Researcher: The surface this nanobody covers is a strand and neighbouring helices on a type II toxin-antitoxin system RelE/ParE family toxin from Enterobacterales.

The target sequence is MNKPVEFAGTAVISLQDLEFFKAQFIVHAEAAKLIDSLLMRSVAAISQDPTRYRFNGILADKGIRIREWLDTENDYRCFYDDGDPASVNILLYASMKEDFEAALYRHSVIY

The starting nanobody is QVQLQESGGGLVQAGGSLRLSCAASGRSISDKVVGWYRQAPGKEREFVATINPGLARAYADSVKGRFTISRDNAKNTVYLQMNSLKPEDTAVYYCAAPARFRLLLGFPREDYGYWGQGTQVTVSS

Predicted complex (target, then binder):
Amino acid sequence: MNKPVEFAGTAVISLQDLEFFKAQFIVHAEAAKLIDSLLMRSVAAISQDPTRYRFNGILADKGIRIREWLDTENDYRCFYDDGDPASVNILLYASMKEDFEAALYRHSVIY
Amino acid sequence: QVQLQESGGGLVQAGGSLRLSCAASGRSISDKVVGWYRQAPGKEREFVATINPGLARAYADSVKGRFTISRDNAKNTVYLQMNSLKPEDTAVYYCAAPARFRLLLGFPREDYGYWGQGTQVTVSS
Repeated sequence: MNKPVEFAGTAVISLQDLEFFKAQFIVHAEAAKLIDSLLMRSVAAISQDPTRYRFNGILADKGIRIREWLDTENDYRCFYDDGDPASVNILLYASMKEDFEAALYRHSVIY
Repeated sequence: QVQLQESGGGLVQAGGSLRLSCAASGRSISDKVVGWYRQAPGKEREFVATINPGLARAYADSVKGRFTISRDNAKNTVYLQMNSLKPEDTAVYYCAAPARFRLLLGFPREDYGYWGQGTQVTVSS
């Protein structure tokens, strides 16, 4: 049975940012399709088993327990918290090529 | 060509509960993102909660833990269960759905092409 998935406001904003950024390089309709696919695949994978994916090592070294799911084919990562037994909270999406710590600080996901 | 109608609003004391309904007609909304928004007097319309066709939901920080969005596809209806209501929850509540197919939960209200007429929720202290 799949675990309920919730999105933080930061997660939705980050998906919108990734879509607008990708739309600079491809037709916007294709960027939207890519981002909808990213959302669908990440939710399906994480909801099936939230504990399957590792805690991010850099954050763990700082005492922050946030897991990440990787889309290595498209170079994205999804940060989420599975500490709540009732649901999984997706916190932020980022390009694997960007400074994810800066993105997490900018969106006040970490401090 | 979908029409949305909110219901379930009313006057309730702080700490109380209400359940809002967003009934759709004209077309099924089972494959659509549906969002709830609210507008208090003198303020801009703000995001409350959204649900996509799958299991994914998003909530504004101010309502997380108190409000629950759900859907009943057989009744073509989306619900907002509002518990532990506060005076600052007083507003007209609107439901909305996008005109085009999308799975992204729509925080920007401009992604929605269909809106209901709204239902008043008033929370007294």

How do they meet?

Modeller: Every structure and change in binding here is a computed prediction, with no measurement to confirm it. Numbering runs sequentially along each chain, without an antibody scheme, and residues are the binder's unless I call them the target's.

In CDR2, R57 makes backbone-to-backbone hydrogen bonds with target strand residues V5 and F7. A56 touches target F7 and V43, A58 meets target F7, and Y59 rests against target E6. In CDR3, R102 forms salt bridges with target E19 and D36, while L103, L104, L105 and F107 spread over the helices and target F7.

Researcher: F107->R with P108->R, both in CDR3: good idea or bad idea for binding?

Modeller: Good idea; predicted affinity rises sharply. R107 lies against target G9 and V12 as the phenylalanine did, and position 108 only grazes target Q16 either way. Arginine's long stem can pack while its charged tip stays in water, but these unchanged contacts explain neither the gain nor which swap supplies it. Both swaps enter the parent sequence, the running best on which each trial builds.

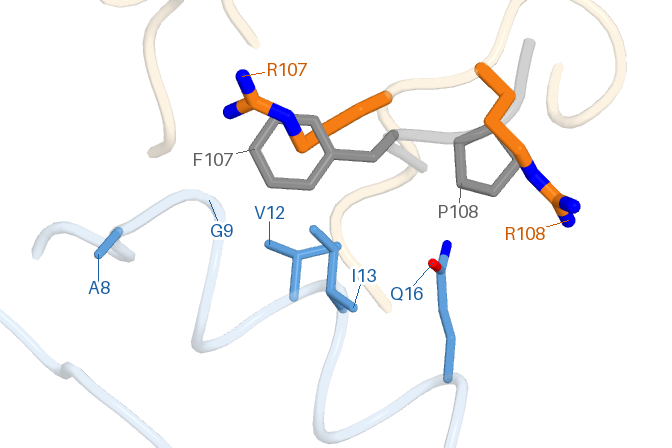
F107->R and P108->R near target G9, V12 and Q16, with old side chains gray, new ones orange and target residues blue. In every panel, a dashed line is a polar contact in that particular model; a bond that most other predictions lack is treated as absent in the text.

Researcher: Rate A56->K with Y59->I, in CDR2.

Modeller: Very harmful, most likely: the prediction no longer settles on a reliable pose. A56 sits against hydrophobic target F7 and V43, plausibly a poor home for a long, charged lysine. Removing the tyrosine ring from beside target E6 may also contribute.

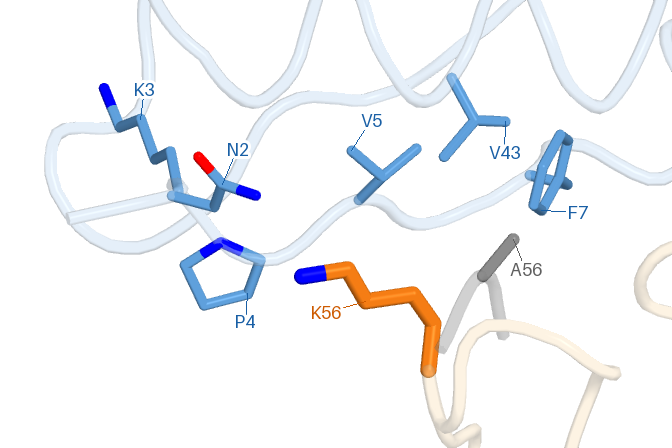
A56->K near target V5, F7 and V43.

Researcher: Is R57->G with L105->F expected to keep, gain or lose binding?

Modeller: It is expected to lose a great deal, and its placement becomes uncertain. Glycine could loosen the backbone that pairs with target V5 and F7, while phenylalanine could crowd the spot where L105 meets target F7. Either swap might be responsible.

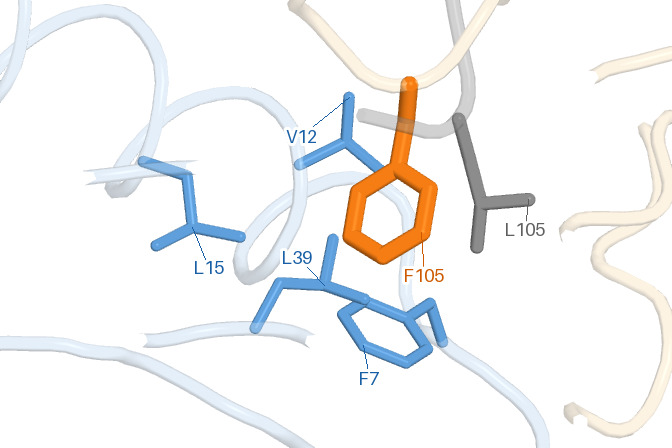
L105->F laid onto the earlier design's pose, near target F7, V12, L15 and L39.

Researcher: Is L55->G, in CDR2, a good idea or a bad one?

Modeller: Neither, really. Predicted binding holds steady, and the parent sequence stays. Both residues merely brush target V5, so the leucine seems to offer little. Elsewhere, A56 loses target V43, and a salt bridge the parent sequence makes from K64 to target E6 disappears, at no evident cost.

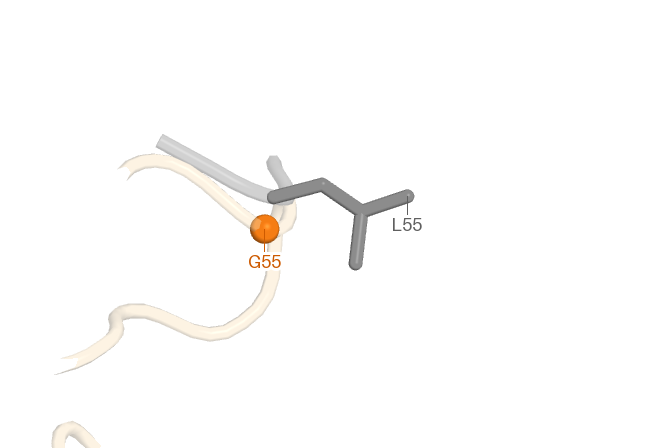
L55->G, with no target residue close enough to be drawn.

Researcher: How do you rate L105->W with D111->Y, in CDR3?

Modeller: Harmful, by the prediction. Position 105 leaves target F7 for target V12 and gains a backbone hydrogen bond to target Q16. Position 111 gives up its faint touch on that glutamine. Although A56 picks up target V5, Y59 loses target E6 and R107 loses target G9 and V12. The bulky tryptophan may shift the interface, though it isn't isolated here.

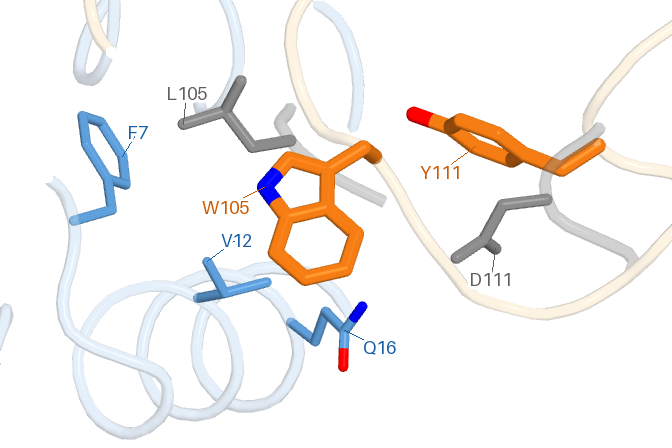
L105->W and D111->Y near target F7, V12 and Q16.

Researcher: Should F101->K with R108->Y, also in CDR3, keep, gain or lose binding?

Modeller: It is predicted to lose binding. Before and after, position 101 only skims target D36 and position 108 only skims target Q16. The bridge from K64 to target E6 goes, but that happens harmlessly with L55->G, so the contacts leave this loss unexplained.

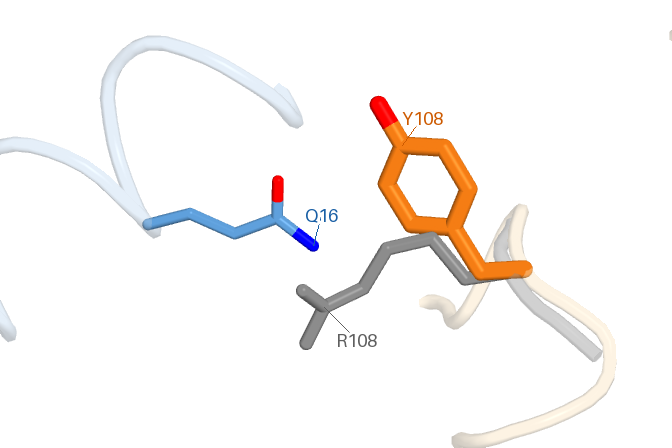
R108->Y beside target Q16.

Researcher: R57->D with R108->Y: good idea or bad?

Modeller: Bad idea; computed binding drops steeply, with no dependable pose. Aspartate is generally a poor strand former, and it would bring negative charge near target E6, so it may upset the pairing with target V5 and F7. R108->Y also appears in the previous losing pair and may share the blame.

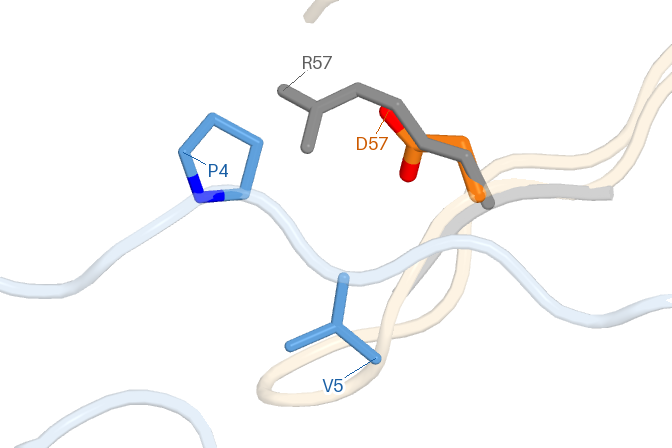
R57->D laid onto the earlier design's pose, near target P4 and V5.

Researcher: Rate A56->M with A58->I, in CDR2.

Modeller: Severely harmful in the prediction, which cannot place the binder with confidence. In the parent sequence, A56 nestles against target F7 and V43, and A58 lightly touches target F7. Both replacements are hydrophobic like that surface, so I suspect the trouble is size at one or both positions.

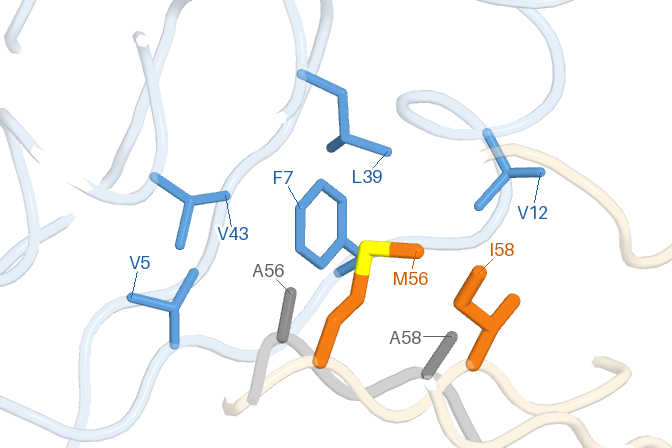
A56->M and A58->I near target V5, F7, L39 and V43.

Researcher: Does N52->Y in CDR2, with F101->H in CDR3, keep, gain or lose binding?

Modeller: It is expected to keep it, and neither swap is carried forward. N52 hardly reaches target L39, whereas the tyrosine packs against target F7 and L39. Position 101 still only grazes target D36. L55 gains contact with target N2 and a backbone bond with target V5, which A56 now touches too. However, K64, L105 and R107 lose target E6, F7 and G9 respectively, so the gains and losses may cancel.

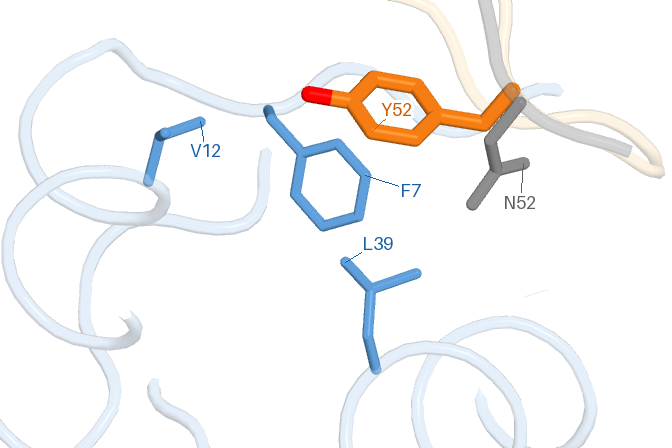
N52->Y near target F7, V12 and L39.

Researcher: Is A56->F with D111->N a good idea or a bad one?

Modeller: Bad idea; predicted binding falls a long way, and no trustworthy pose emerges. D111 has only a glancing contact with target Q16, which makes the ring at 56 the likelier culprit. Lysine, methionine and phenylalanine there all accompany large losses, suggesting little room beside target F7 and V43, although each comes with a second swap.

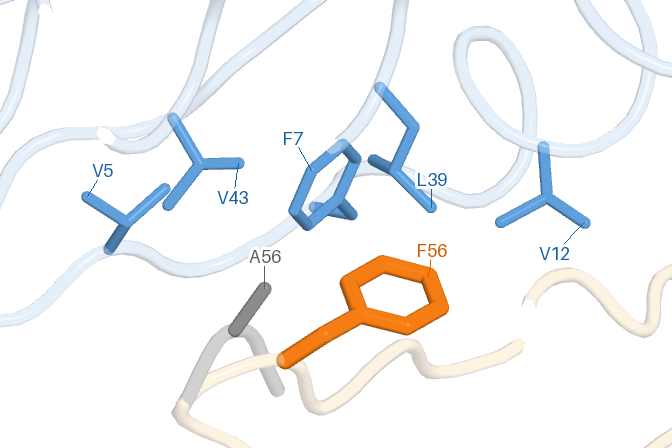
A56->F near target V5, F7, L39 and V43.

Researcher: What is your rating for S28->T in CDR1 with A58->V in CDR2?

Modeller: Very harmful, as modelled. Position 28 has no lasting target contact in either form. Valine at 58 packs against target F7, which the alanine only brushes, and K64 loses its bridge to target E6. Closer contact need not be favourable: the branched side chain may strain the adjacent strand pairing, though the contacts don't show that.

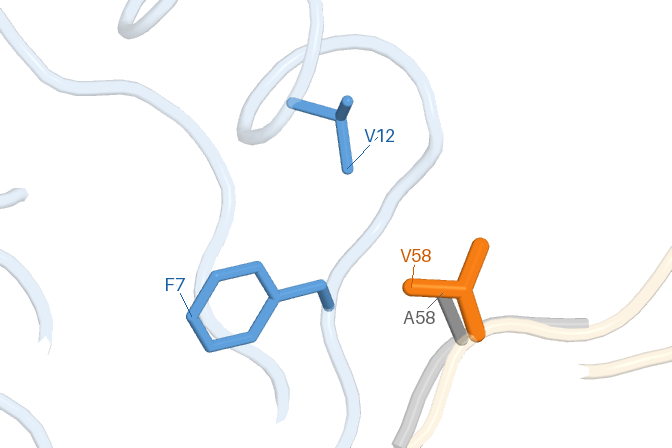
A58->V near target F7 and V12.

Researcher: G54->I alone, in CDR2: good idea or bad?

Modeller: Good idea; predicted affinity climbs substantially, and I54 joins the parent sequence. Glycine makes no stable contact, while isoleucine reaches M40 and V43 on a target helix. A56 gives up target V43 in the process. Covering those hydrophobic side chains with another is the probable source of the gain.

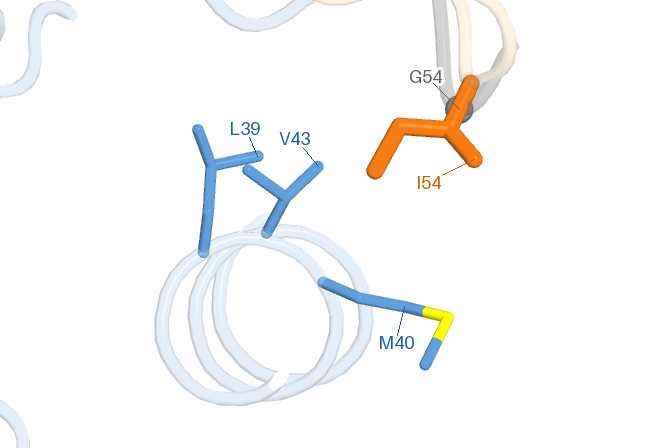
G54->I near target L39, M40 and V43.

Researcher: Rate L55->E with R57->H, in the same loop.

Modeller: The prediction rates it harmful. Position 55 still scarcely touches target V5. Histidine keeps the backbone pairing with target V5 and F7, adds a hydrogen bond to the target V5 backbone and leans on target E6, while L105 gains target V12. Those additions don't explain a loss. Perhaps adding an acid and removing a positive charge near target E6 is unfavourable.

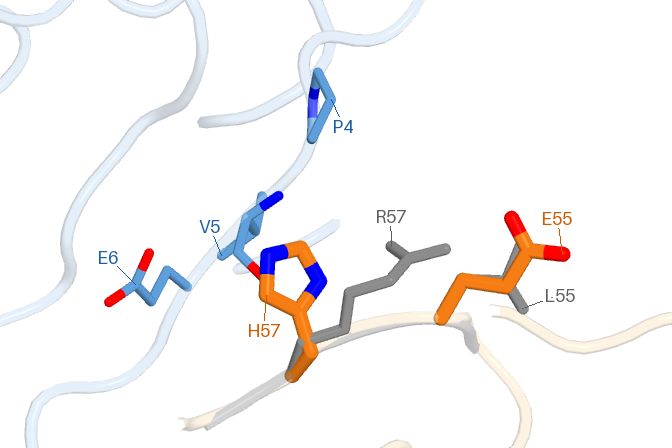
R57->H and L55->E near target P4, V5 and E6.

Researcher: Would P98->T with F101->P, in CDR3, keep, gain or lose binding?

Modeller: It is predicted to gain binding, and both swaps pass into the parent sequence. Neither new residue holds a target contact, and of the old pair only F101 even grazes target D36. Elsewhere, L105 gains target V12 and D111 hydrogen-bonds to target Q16, while R102 stops packing against target D36 but keeps the salt bridge. Moving a proline may reshape the loop, though neither swap can take the credit alone.

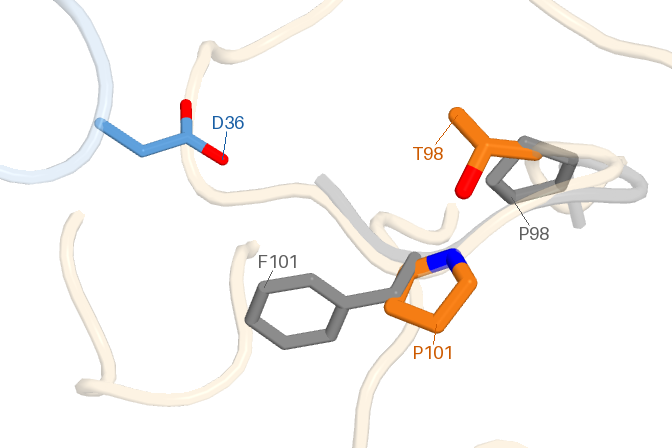
F101->P and P98->T, shown with target D36.

Researcher: R57->Y with R108->T: good idea or bad?

Modeller: Neither; computed binding is about level, so the parent sequence stands. Tyrosine preserves the backbone bonds to target V5 and F7 and lies along target P4, V5 and E6. Position 108 loses its light touch on target Q16, and D111 loses its hydrogen bond there. The strand pairing evidently does not require arginine.

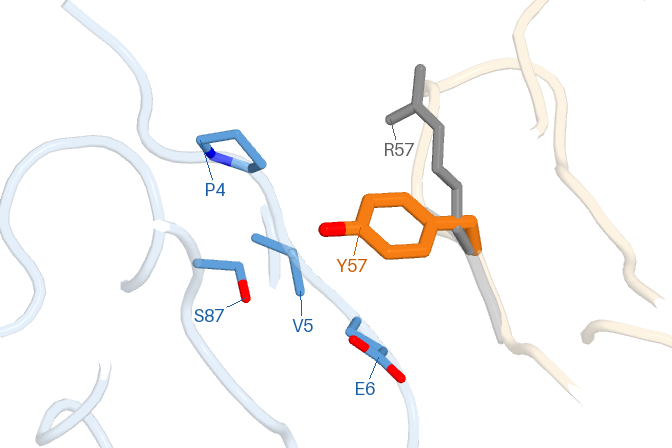
R57->Y near target P4, V5, E6 and S87.

Researcher: How does L103->P, in CDR3, rate?

Modeller: Strongly harmful, according to the prediction. L103 packs against target D36 and M40 and hydrogen-bonds to that aspartate through its backbone. Proline has no backbone NH to donate, which probably explains why the bond vanishes and only a faint touch on target D36 remains. Neighbouring L104 also loses target Q16.

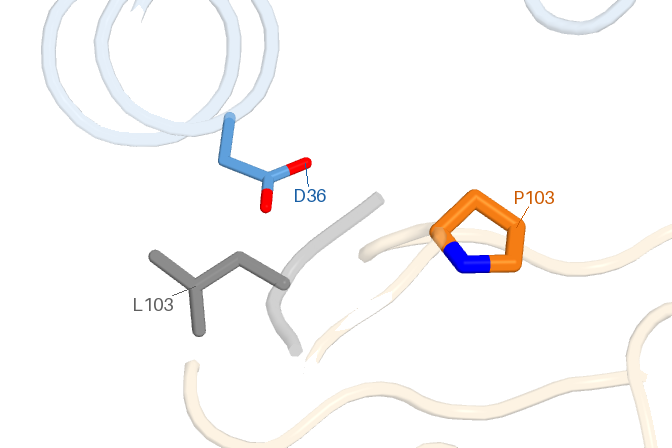
L103->P beside target D36, with the old binder laid onto the new pose.

Researcher: Is L103->R with R108->Q likely to keep, gain or lose binding?

Modeller: A loss is expected. Arginine retains the backbone bond to target D36 and the packing against target D36 and M40, and position 108 still just brushes target Q16. The contacts therefore give no explanation. Target M40 may prefer an uncharged, hydrophobic neighbour, but R108->Q could contribute too.

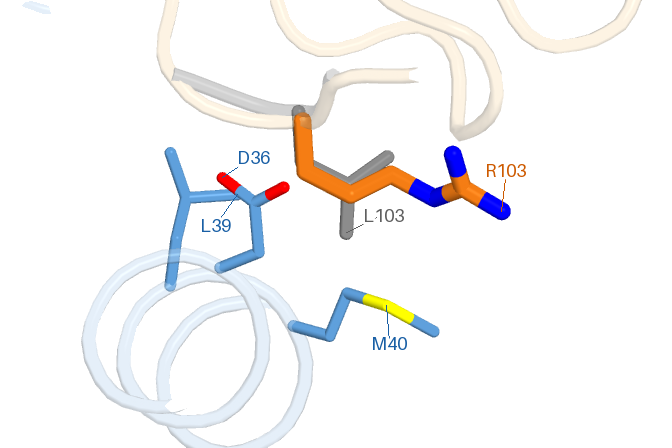
L103->R near target D36, L39 and M40.

Researcher: R102->W with R108->Q, both in CDR3: good idea or bad?

Modeller: Bad idea; modelled binding drops heavily, and the pose is unresolved. R102 bridges to target E19 and D36 while resting on target A32. Tryptophan offers bulk but no positive charge for those acids, a plausible cause that this pair alone cannot establish.

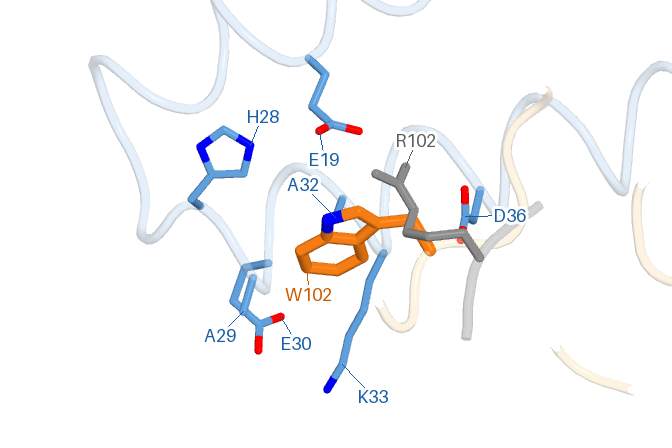
R102->W laid onto the earlier design's pose, near target E19, A32 and D36.

Researcher: Rate R102->Y by itself.

Modeller: Very harmful in the prediction, again without a reliable pose. Here the loss belongs to position 102 alone. Tyrosine can hydrogen-bond but cannot replace salt bridges to target E19 and D36, so both aromatic variants fit the inference that this site needs positive charge.

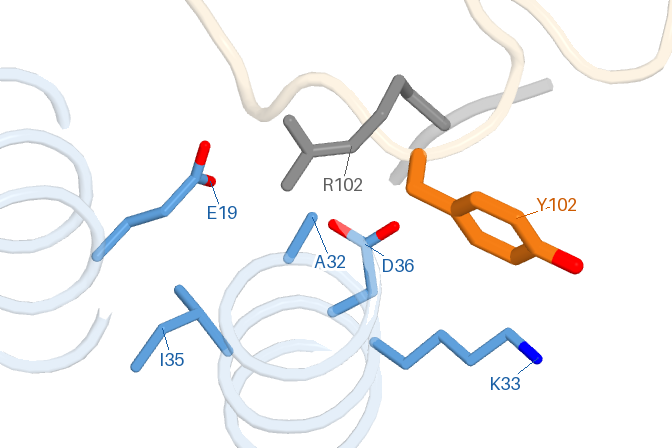
R102->Y near target E19, A32 and D36.

Researcher: Which variant ranks highest overall?

Modeller: The one carrying G54->I, P98->T, F101->P, F107->R and P108->R. It is predicted to bind far better than the start, with a confidently modelled interface.

Its sequence is QVQLQESGGGLVQAGGSLRLSCAASGRSISDKVVGWYRQAPGKEREFVATINPILARAYADSVKGRFTISRDNAKNTVYLQMNSLKPEDTAVYYCAATARPRLLLGRRREDYGYWGQGTQVTVSS

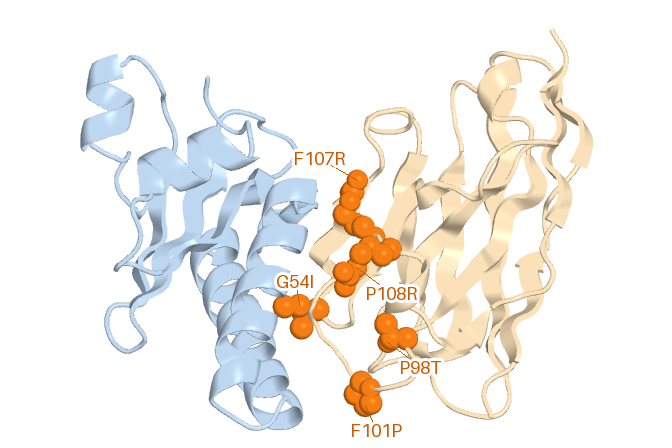
The whole final complex, with the target pale blue, the binder pale orange and side chains that differ from the start as orange spheres.

Researcher: What does this target want from a binder?

Modeller: Along the target strand, the predictions favor backbone pairing from position 57 to target V5 and F7. Arginine or tyrosine serves there, while variants with glycine, aspartate or histidine fare worse. They also favor alanines at 56 and 58, though all this evidence comes from paired swaps. The clearest place for added hydrophobic bulk is 54, where isoleucine covers target M40 and V43.

Across the helices, they favor arginine at 102 for target E19 and D36, and leucines at 103 and 104 whose backbones bond to target D36. L105 covers target F7 and V12, and R107 lies over target G9 and V12. R107 with R108, and T98 with P101, are each favored as a pair. The predictions argue against aromatics at 102 and proline at 103 and, less certainly, against charge at 103 or larger side chains at 56, 58 and 105.